Client: The target is an archaeal MoaD family protein: MVSIRFSSALNNITRTRSTSIDLGDTTVKSLFDRLTTEYGEEFERRLLHDGEVRRFVNVYVNGEDIRHLSGLATEITDADEISILPAVSGG

The starting design is a 79-residue minibinder: SPDYATREEIEDYVWNSMSELFELRDANPASAPRIDRVLQRALARFERLERSEDAYDLAKHRAIYESALAEILRIIAQA

The two are predicted to dock like this:
Amino acid sequence: MVSIRFSSALNNITRTRSTSIDLGDTTVKSLFDRLTTEYGEEFERRLLHDGEVRRFVNVYVNGEDIRHLSGLATEITDADEISILPAVSGG
Amino acid sequence: SPDYATREEIEDYVWNSMSELFELRDANPASAPRIDRVLQRALARFERLERSEDAYDLAKHRAIYESALAEILRIIAQA
């Protein structure tokens, strides 16, 4: 299962700081599509604009910013750890 | 005395501040290039403040937001 941690700024939407999802081998984009189905379109609006991650939002895969990987096309597998944080976070 | 906050409170403040400023940008597409410059500067100021001894100073974070908001509103009014 992929482990996801959320910024507390998303708490009123996700109602949790973390979740785990079983998607098998997938991409960050597909993960976000699944999370949007789970939490609604407001989740997508807070993270994305015109299909791209908002500039003040960072997404990490195992501590690496996806902008330094393949962006939303970044491949992820079970046991990967995803973090969705503001751009000024140190984590 | 300084208006200190927790790391989570600072992160939430930055996220919510930037989200509001981007909504103004999204609502004003004709002014978007000028607003984008303000947003880039605000982000850079938040990042610089995060690396400073004042990283937990909420009043300094508020000043960054208020300055950016005022500039964006002036841009919109001129359009």
């Amino acid at each position: 299962m992929v482990s996801i941690r959320f910024s507390s700024a998303l708490n009123n939407i996700t109602r949790t700081r973390s979740t785990s999802i079983d998607l098998g081998d997938t991409t960050v984009k597909s993960l976000f599509d699944r999370l949007t189905t789970e939490y609604g379109e407001e989740f997508e609006r807070r993270l994305l604009h015109d299909g791209e991650v908002r500039r003040f939002v960072n997404v990490y895969v195992n501590g690496e910013d996806i902008r330094h990987l393949s962006g939303l096309a970044t491949e992820i597998t079970d046991a990967d750890e995803i973090s969705i944080l503001p751009a000024v976070s140190g984590g | 005395s300084p208006d200190y906050a927790t790391r989570e409170e600072i992160e939430d403040y930055v996220w919510n501040s930037m989200s509001e400023l981007f909504e103004l940008r999204d609502a004003n597409p004709a002014s978007a290039p000028r607003i984008d410059r303000v947003l880039q500067r605000a982000l850079a100021r938040f990042e610089r403040l995060e690396r400073s001894e004042d990283a937990y100073d909420l009043a300094k974070h508020r000043a960054i937001y208020e300055s950016a908001l005022a500039e964006i509103l002036r841009i919109i009014a001129q359009a």

What does the site look like?

Consultant: On the target, it includes helical residues Ser8, Ala9, Leu10, Arg46, Val88 and Ser89, strand residues Val57 and Pro86, and loop residues Arg17, His49, Arg54, Arg55 and Phe56. All structures here are predicted, and the binding outcomes are computed from them rather than measured.

Client: Binder Glu50, in helix 2, has no assignable contacts because the starting design has no reliable pose. Is predicted binding lower or higher after E50Y?

Consultant: Lower. The binder still cannot be placed with confidence, so contacts offer no explanation.

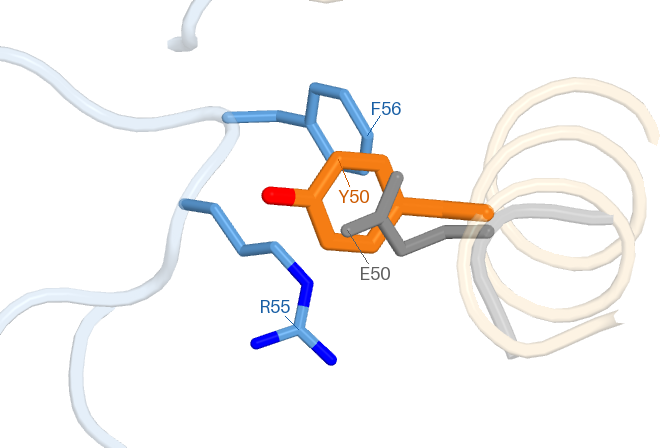
E50Y is shown with target Arg55 and Phe56, the old binder laid onto the new pose, with the old side chain gray, the new one orange and target residues blue. Here and below, any dashes link polar atoms that lie close in one sampled model; the text counts only contacts that most of the models share.

Client: The partners of binder Leu43, also in helix 2, are equally uncertain. Does L43Y reduce the predicted affinity?

Consultant: Yes, it reduces it. The pose remains unsettled, leaving the cause unknown, and the starting design stays.

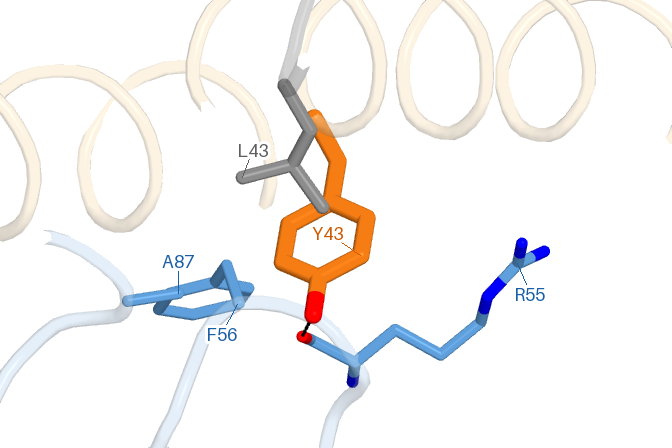
L43Y is shown with target Arg55, Phe56 and Ala87.

Client: Assume E11V+E50F replaces a glutamate in each of the binder's first two helices, neither with known contacts. Is binding predicted to drop?

Consultant: No, it is predicted to stay about level. No dependable pose emerges, and neither substitution is kept.

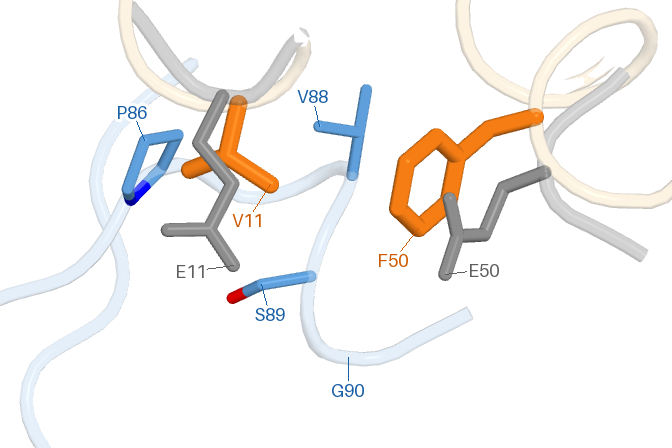
E11V+E50F is shown with target Pro86, Val88, Ser89 and Gly90.

Client: Binder Gln40, in helix 2, has no clear partner either. Is it correct to say that Q40D outperforms the starting design in predicted binding?

Consultant: Correct, it does. The binder now takes a confident pose, with Asp40 forming a salt bridge to target Arg55. Pairing opposite charges probably helps fix helix 2 against that loop. This becomes the best design so far.

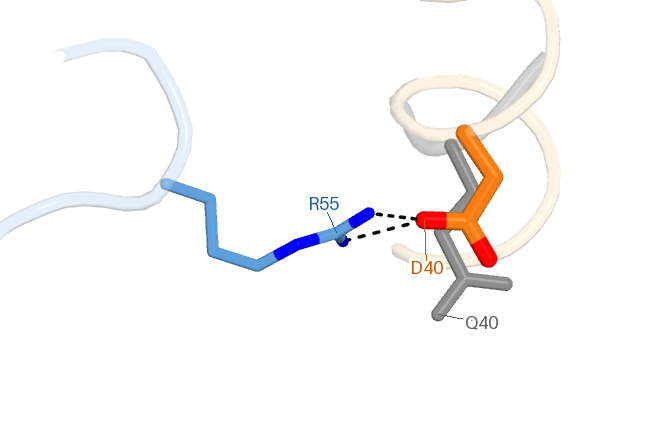
Q40D is shown with target Arg55.

Client: In helix 1, binder Asp26 rests against and hydrogen-bonds to target His49, and forms a salt bridge with target Arg54. In helix 2, Glu47 grazes target Ala87 and Val88. Is modelled binding lower or higher after adding D26M+E47D?

Consultant: Far lower, and the pose becomes unreliable again. Methionine cannot supply the charge that pairs with target Arg54, a plausible cause, although the two substitutions cannot be separated here. Both are dropped.

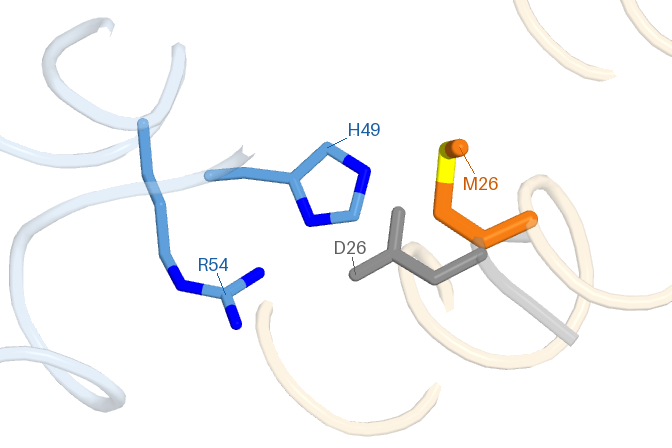
D26M is shown with target His49 and Arg54.

Client: Binder Glu47 only brushes the target, while Glu50 lies against target Val88. Does E47I+E50Y reduce the predicted affinity?

Consultant: No, it raises it greatly. Ile47 and Tyr50 both pack against target Val88, whose nonpolar side chain probably suits them better than it suits carboxylates. Neither can take sole credit. E50Y alone hurts the starting design, so its effect seems to depend on the surrounding sequence. Both join Q40D in the best design so far.

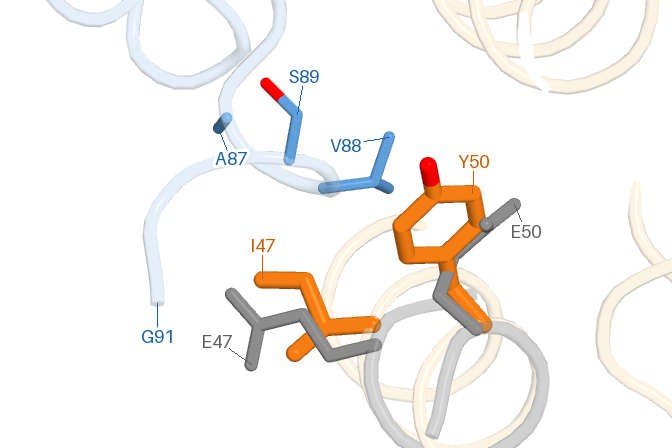
E47I+E50Y is shown with target Ala87, Val88, Ser89 and Gly91.

Client: Binder Asp12, in helix 1, touches target Ser8 and hydrogen-bonds to it and to the backbone of target Ala9. Assume D12T is introduced. Is binding predicted to drop?

Consultant: No, it is expected to hold roughly steady. Thr12 keeps the hydrogen bond to target Ser8 and sits against Ala9. The backbone bond disappears, as does one from binder Glu8 to target Ser8, so packing may offset the losses. Asp12 stays.

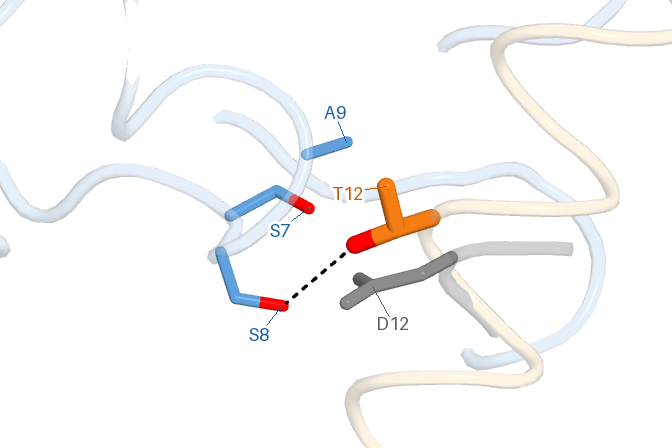
D12T is shown with target Ser7, Ser8 and Ala9.

Client: Binder Trp15, in helix 1, nestles among target Ser7, Ala9, Leu10, Phe56, Val57, Leu85 and Pro86. Is it correct that W15Y is predicted to outperform the best design so far?

Consultant: Correct. Tyr15 gives up target Ser7 and Leu85 but keeps the others, adding contact with target Arg46 and a hydrogen bond to its backbone. The smaller ring seems to suit this largely nonpolar pocket while offering a hydroxyl to a polar partner. W15Y is carried forward, even though binder Glu8 loses its hydrogen bond to target Ser8.

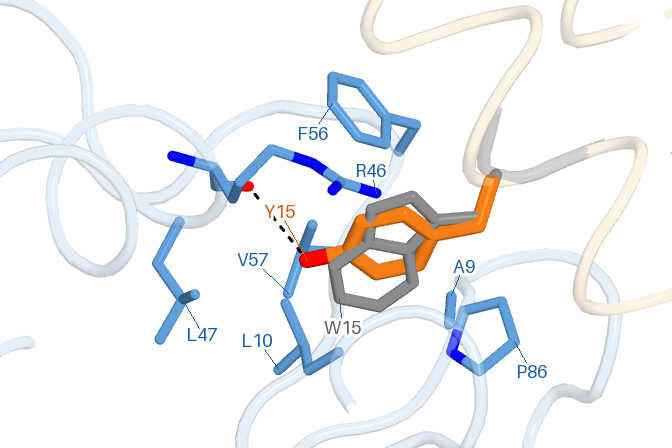
W15Y is shown with target Ala9, Leu10, Arg46, Phe56, Val57 and Pro86.

Client: Binder Glu8, in helix 1, touches target Ser8 and forms a salt bridge with Arg17, while binder Asp40 pairs with target Arg55. Is predicted binding lower or higher after E8G+D40K?

Consultant: Much lower. Both salt bridges vanish, Gly8 scarcely reaches target Ser8, and Lys40 puts a positive charge beside target Arg55. Repulsion is a likely contributor, and glycine can also loosen a helix, but this pair alone cannot apportion the damage.

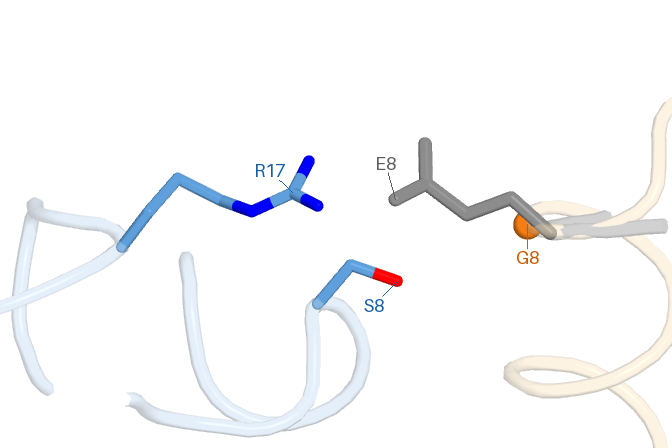
E8G is shown with target Ser8 and Arg17.

Client: Binder Ser19, in helix 1, hydrogen-bonds to target Arg46 and touches Phe56. Does S19M reduce the computed affinity?

Consultant: No, it leaves it about as it is. Met19 lies against target Arg46, Arg54 and Phe56, and binder Glu23 gains a salt bridge to target Arg45. Those gains may just balance the lost hydrogen bond. Ser19 stays.

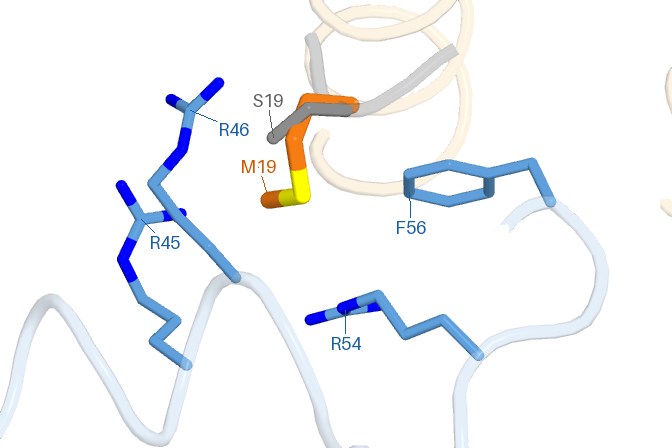
S19M is shown with target Arg45, Arg46, Arg54 and Phe56.

Client: Binder Leu43 now rests against target Arg55 and Phe56. Assume L43D is introduced. Is binding predicted to drop?

Consultant: Yes, it is predicted to drop sharply. Asp43 hardly reaches target Arg55, and binder Ile47 loses target Val88, although binder Glu8 regains its hydrogen bond to target Ser8. Despite the nearby arginine, this position appears to need nonpolar packing that a short acid cannot give.

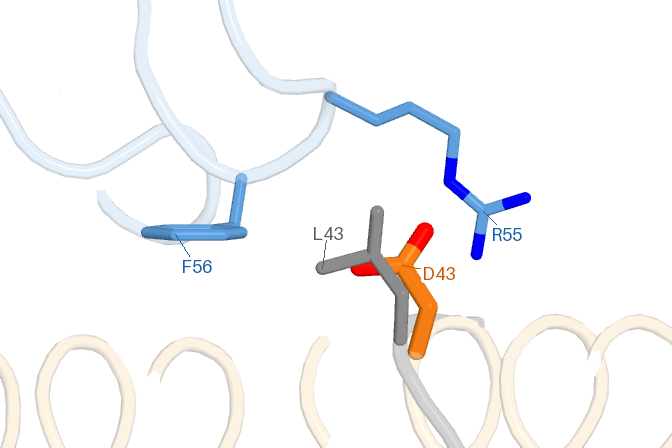
L43D is shown with target Arg55 and Phe56.

Client: Binder Ser19 contacts target Arg46 and Phe56, and binder Tyr50 covers target Val88. Is it correct that S19M+Y50L beats the best design so far in predicted binding?

Consultant: Incorrect; it underperforms by a wide margin. Met19 again meets target Arg46, Arg54 and Phe56, and Leu50 still touches Val88. However, binder Glu11 loses target Pro86, and binder Tyr15 loses target Leu10. Since S19M alone is about neutral, Y50L is the likely cause, by itself or in combination. The broad ring may help seat the whole binder.

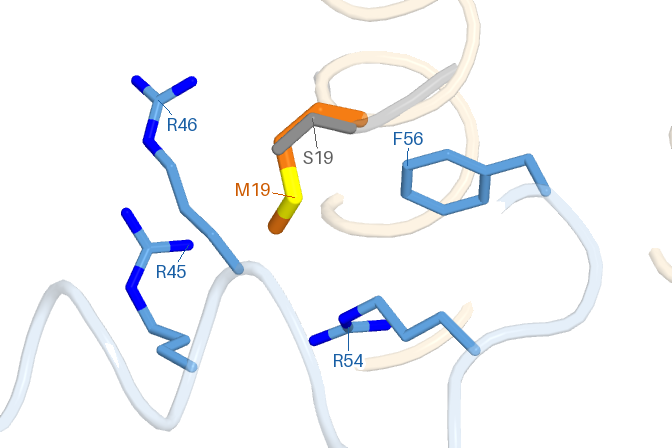
S19M, from S19M+Y50L, is shown with target Arg45, Arg46, Arg54 and Phe56.

Client: Binder Glu8 still touches target Ser8 and pairs with Arg17. Is predicted binding lower or higher after E8Q?

Consultant: Neither; it is essentially the same. Gln8 keeps the contact with target Ser8 without the salt bridge, suggesting that the bridge adds little. That points toward D40K in the earlier pair, though glycine may carry its own cost. Glu8 stays.

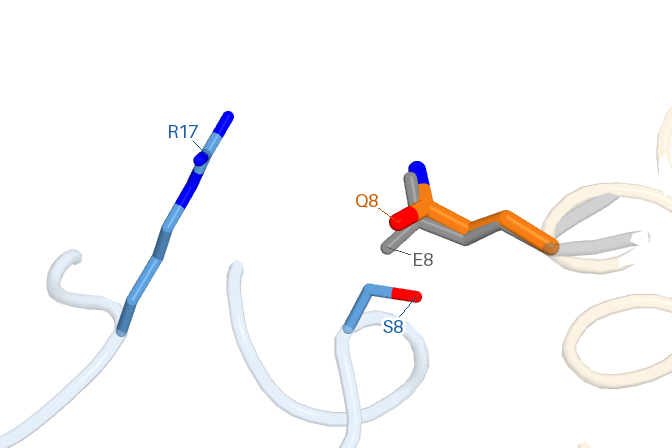
E8Q is shown with target Ser8 and Arg17.

Client: With binder Leu43 seated on target Arg55 and Phe56, does L43Y reduce the predicted affinity of the best design so far?

Consultant: Yes, it reduces it greatly. Tyr43 touches the same residues, but binder Asp36 loses its salt bridge to target Arg55. The bulkier ring may disturb how that arginine sits, so size seems to matter here as well as nonpolar character.

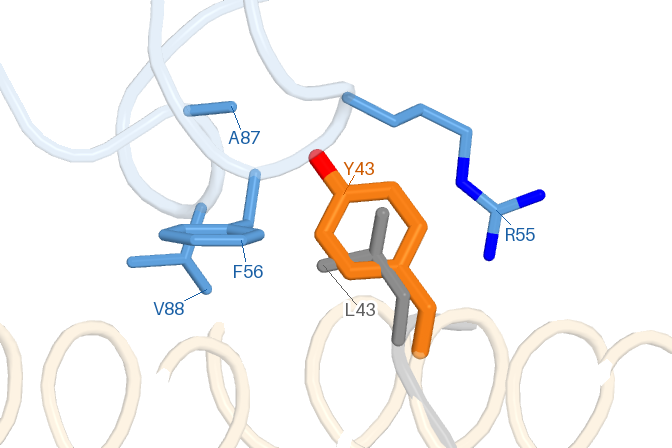
L43Y is shown with target Arg55, Phe56, Ala87 and Val88.

Client: Binder Asp12 lies against target Ser8 and Ala9, hydrogen-bonding to both. Assume D12S is introduced. Is binding predicted to drop?

Consultant: Yes, it is predicted to drop. Ser12 bonds to target Ser8 and touches Ala9 but loses the backbone hydrogen bond. Threonine makes the same contacts in an earlier design without a penalty, so contacts alone do not explain this. Its extra methyl group may compensate where serine cannot.

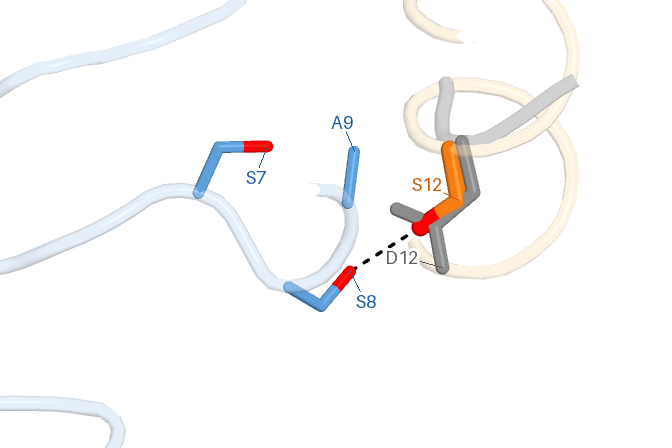
D12S is shown with target Ser7, Ser8 and Ala9.

Client: Binder Ser19 retains its hydrogen bond to target Arg46 and its contact with Phe56. Is it correct that S19E is expected to outperform the best design so far?

Consultant: Incorrect; it is expected to underperform. Glu19 forms a salt bridge with target Arg46 and still touches Phe56, but it approaches target Glu42, and binder Tyr15 loses target Leu10. Because the long, uncharged methionine is tolerated, charge repulsion is a likelier cause than size.

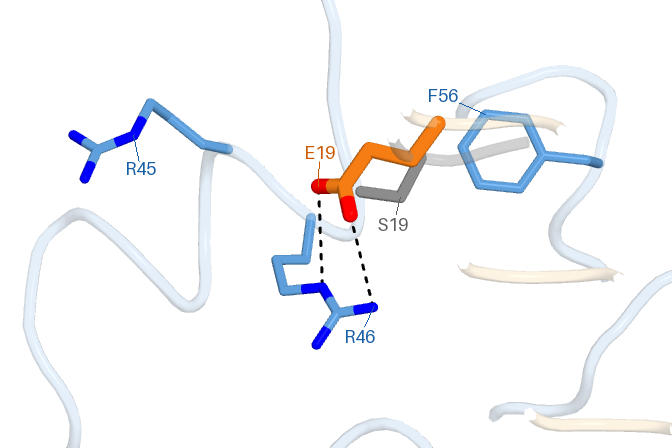
S19E is shown with target Arg45, Arg46 and Phe56.

Client: Binder Phe22, in helix 1, leans on target Arg55 and Phe56. Is predicted binding lower or higher after F22E?

Consultant: Higher. Glu22 forms salt bridges with target Arg54 and Arg55 while still touching Phe56. Target Arg55 also gains packing from binder Met18 and Leu39 and a backbone hydrogen bond from binder Asp36, though binder Glu11 loses target Pro86. An acid probably complements this basic loop better than a ring does, and may leave room for the arginine to settle. F22E is kept.

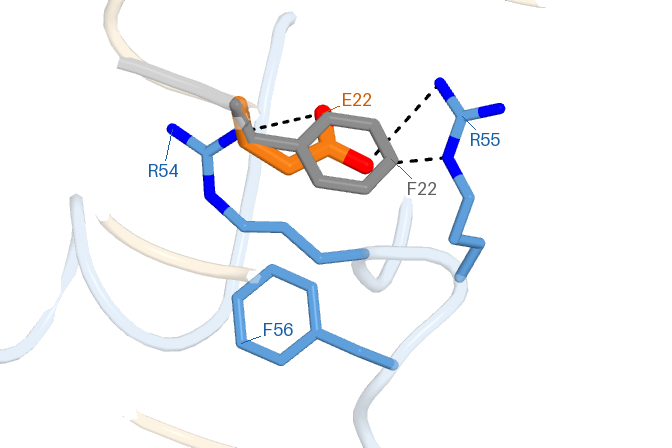
F22E is shown with target Arg54, Arg55 and Phe56.

Client: Which design is best overall?

Consultant: It carries W15Y+F22E+Q40D+E47I+E50Y, has a confidently modelled interface, and is predicted to bind far better than the start. Its sequence is: SPDYATREEIEDYVYNSMSELEELRDANPASAPRIDRVLDRALARFIRLYRSEDAYDLAKHRAIYESALAEILRIIAQA

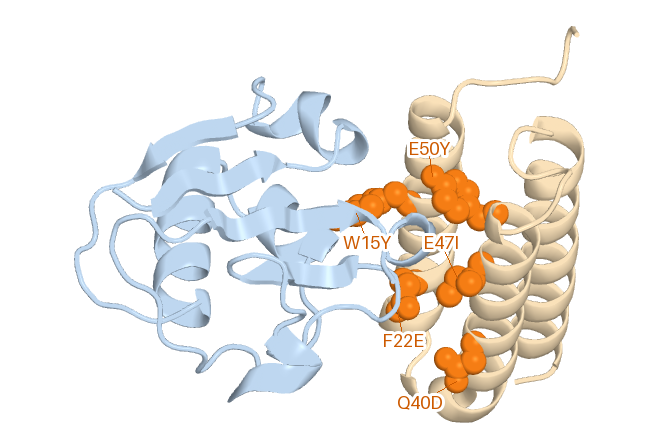
The whole final complex is shown with the target pale blue, the binder pale orange and the side chains that differ from the start as orange spheres.

Client: What does this target want from a binder?

Consultant: The predictions favor acids at binder positions 22, 26 and 40, facing target Arg54 and Arg55, although Asp26 is never changed alone. They favor tyrosine at 15, combining pocket packing with a backbone hydrogen bond, and leucine at 43 against target Arg55 and Phe56. Around target Val88, they favor binder Ile47 together with Tyr50.

At the binder's polar contacts, aspartate or threonine suits position 12, serine suffices at 19, where methionine is also tolerated, and position 8 can do without its charge. The predictions argue against aspartate or tyrosine at 43, serine at 12 and glutamate at 19, and probably against lysine at 40 and leucine at 50. A nearby target arginine is therefore not enough to justify an acid, which appears to help when it reaches its partner, avoids like charges and preserves the important packing.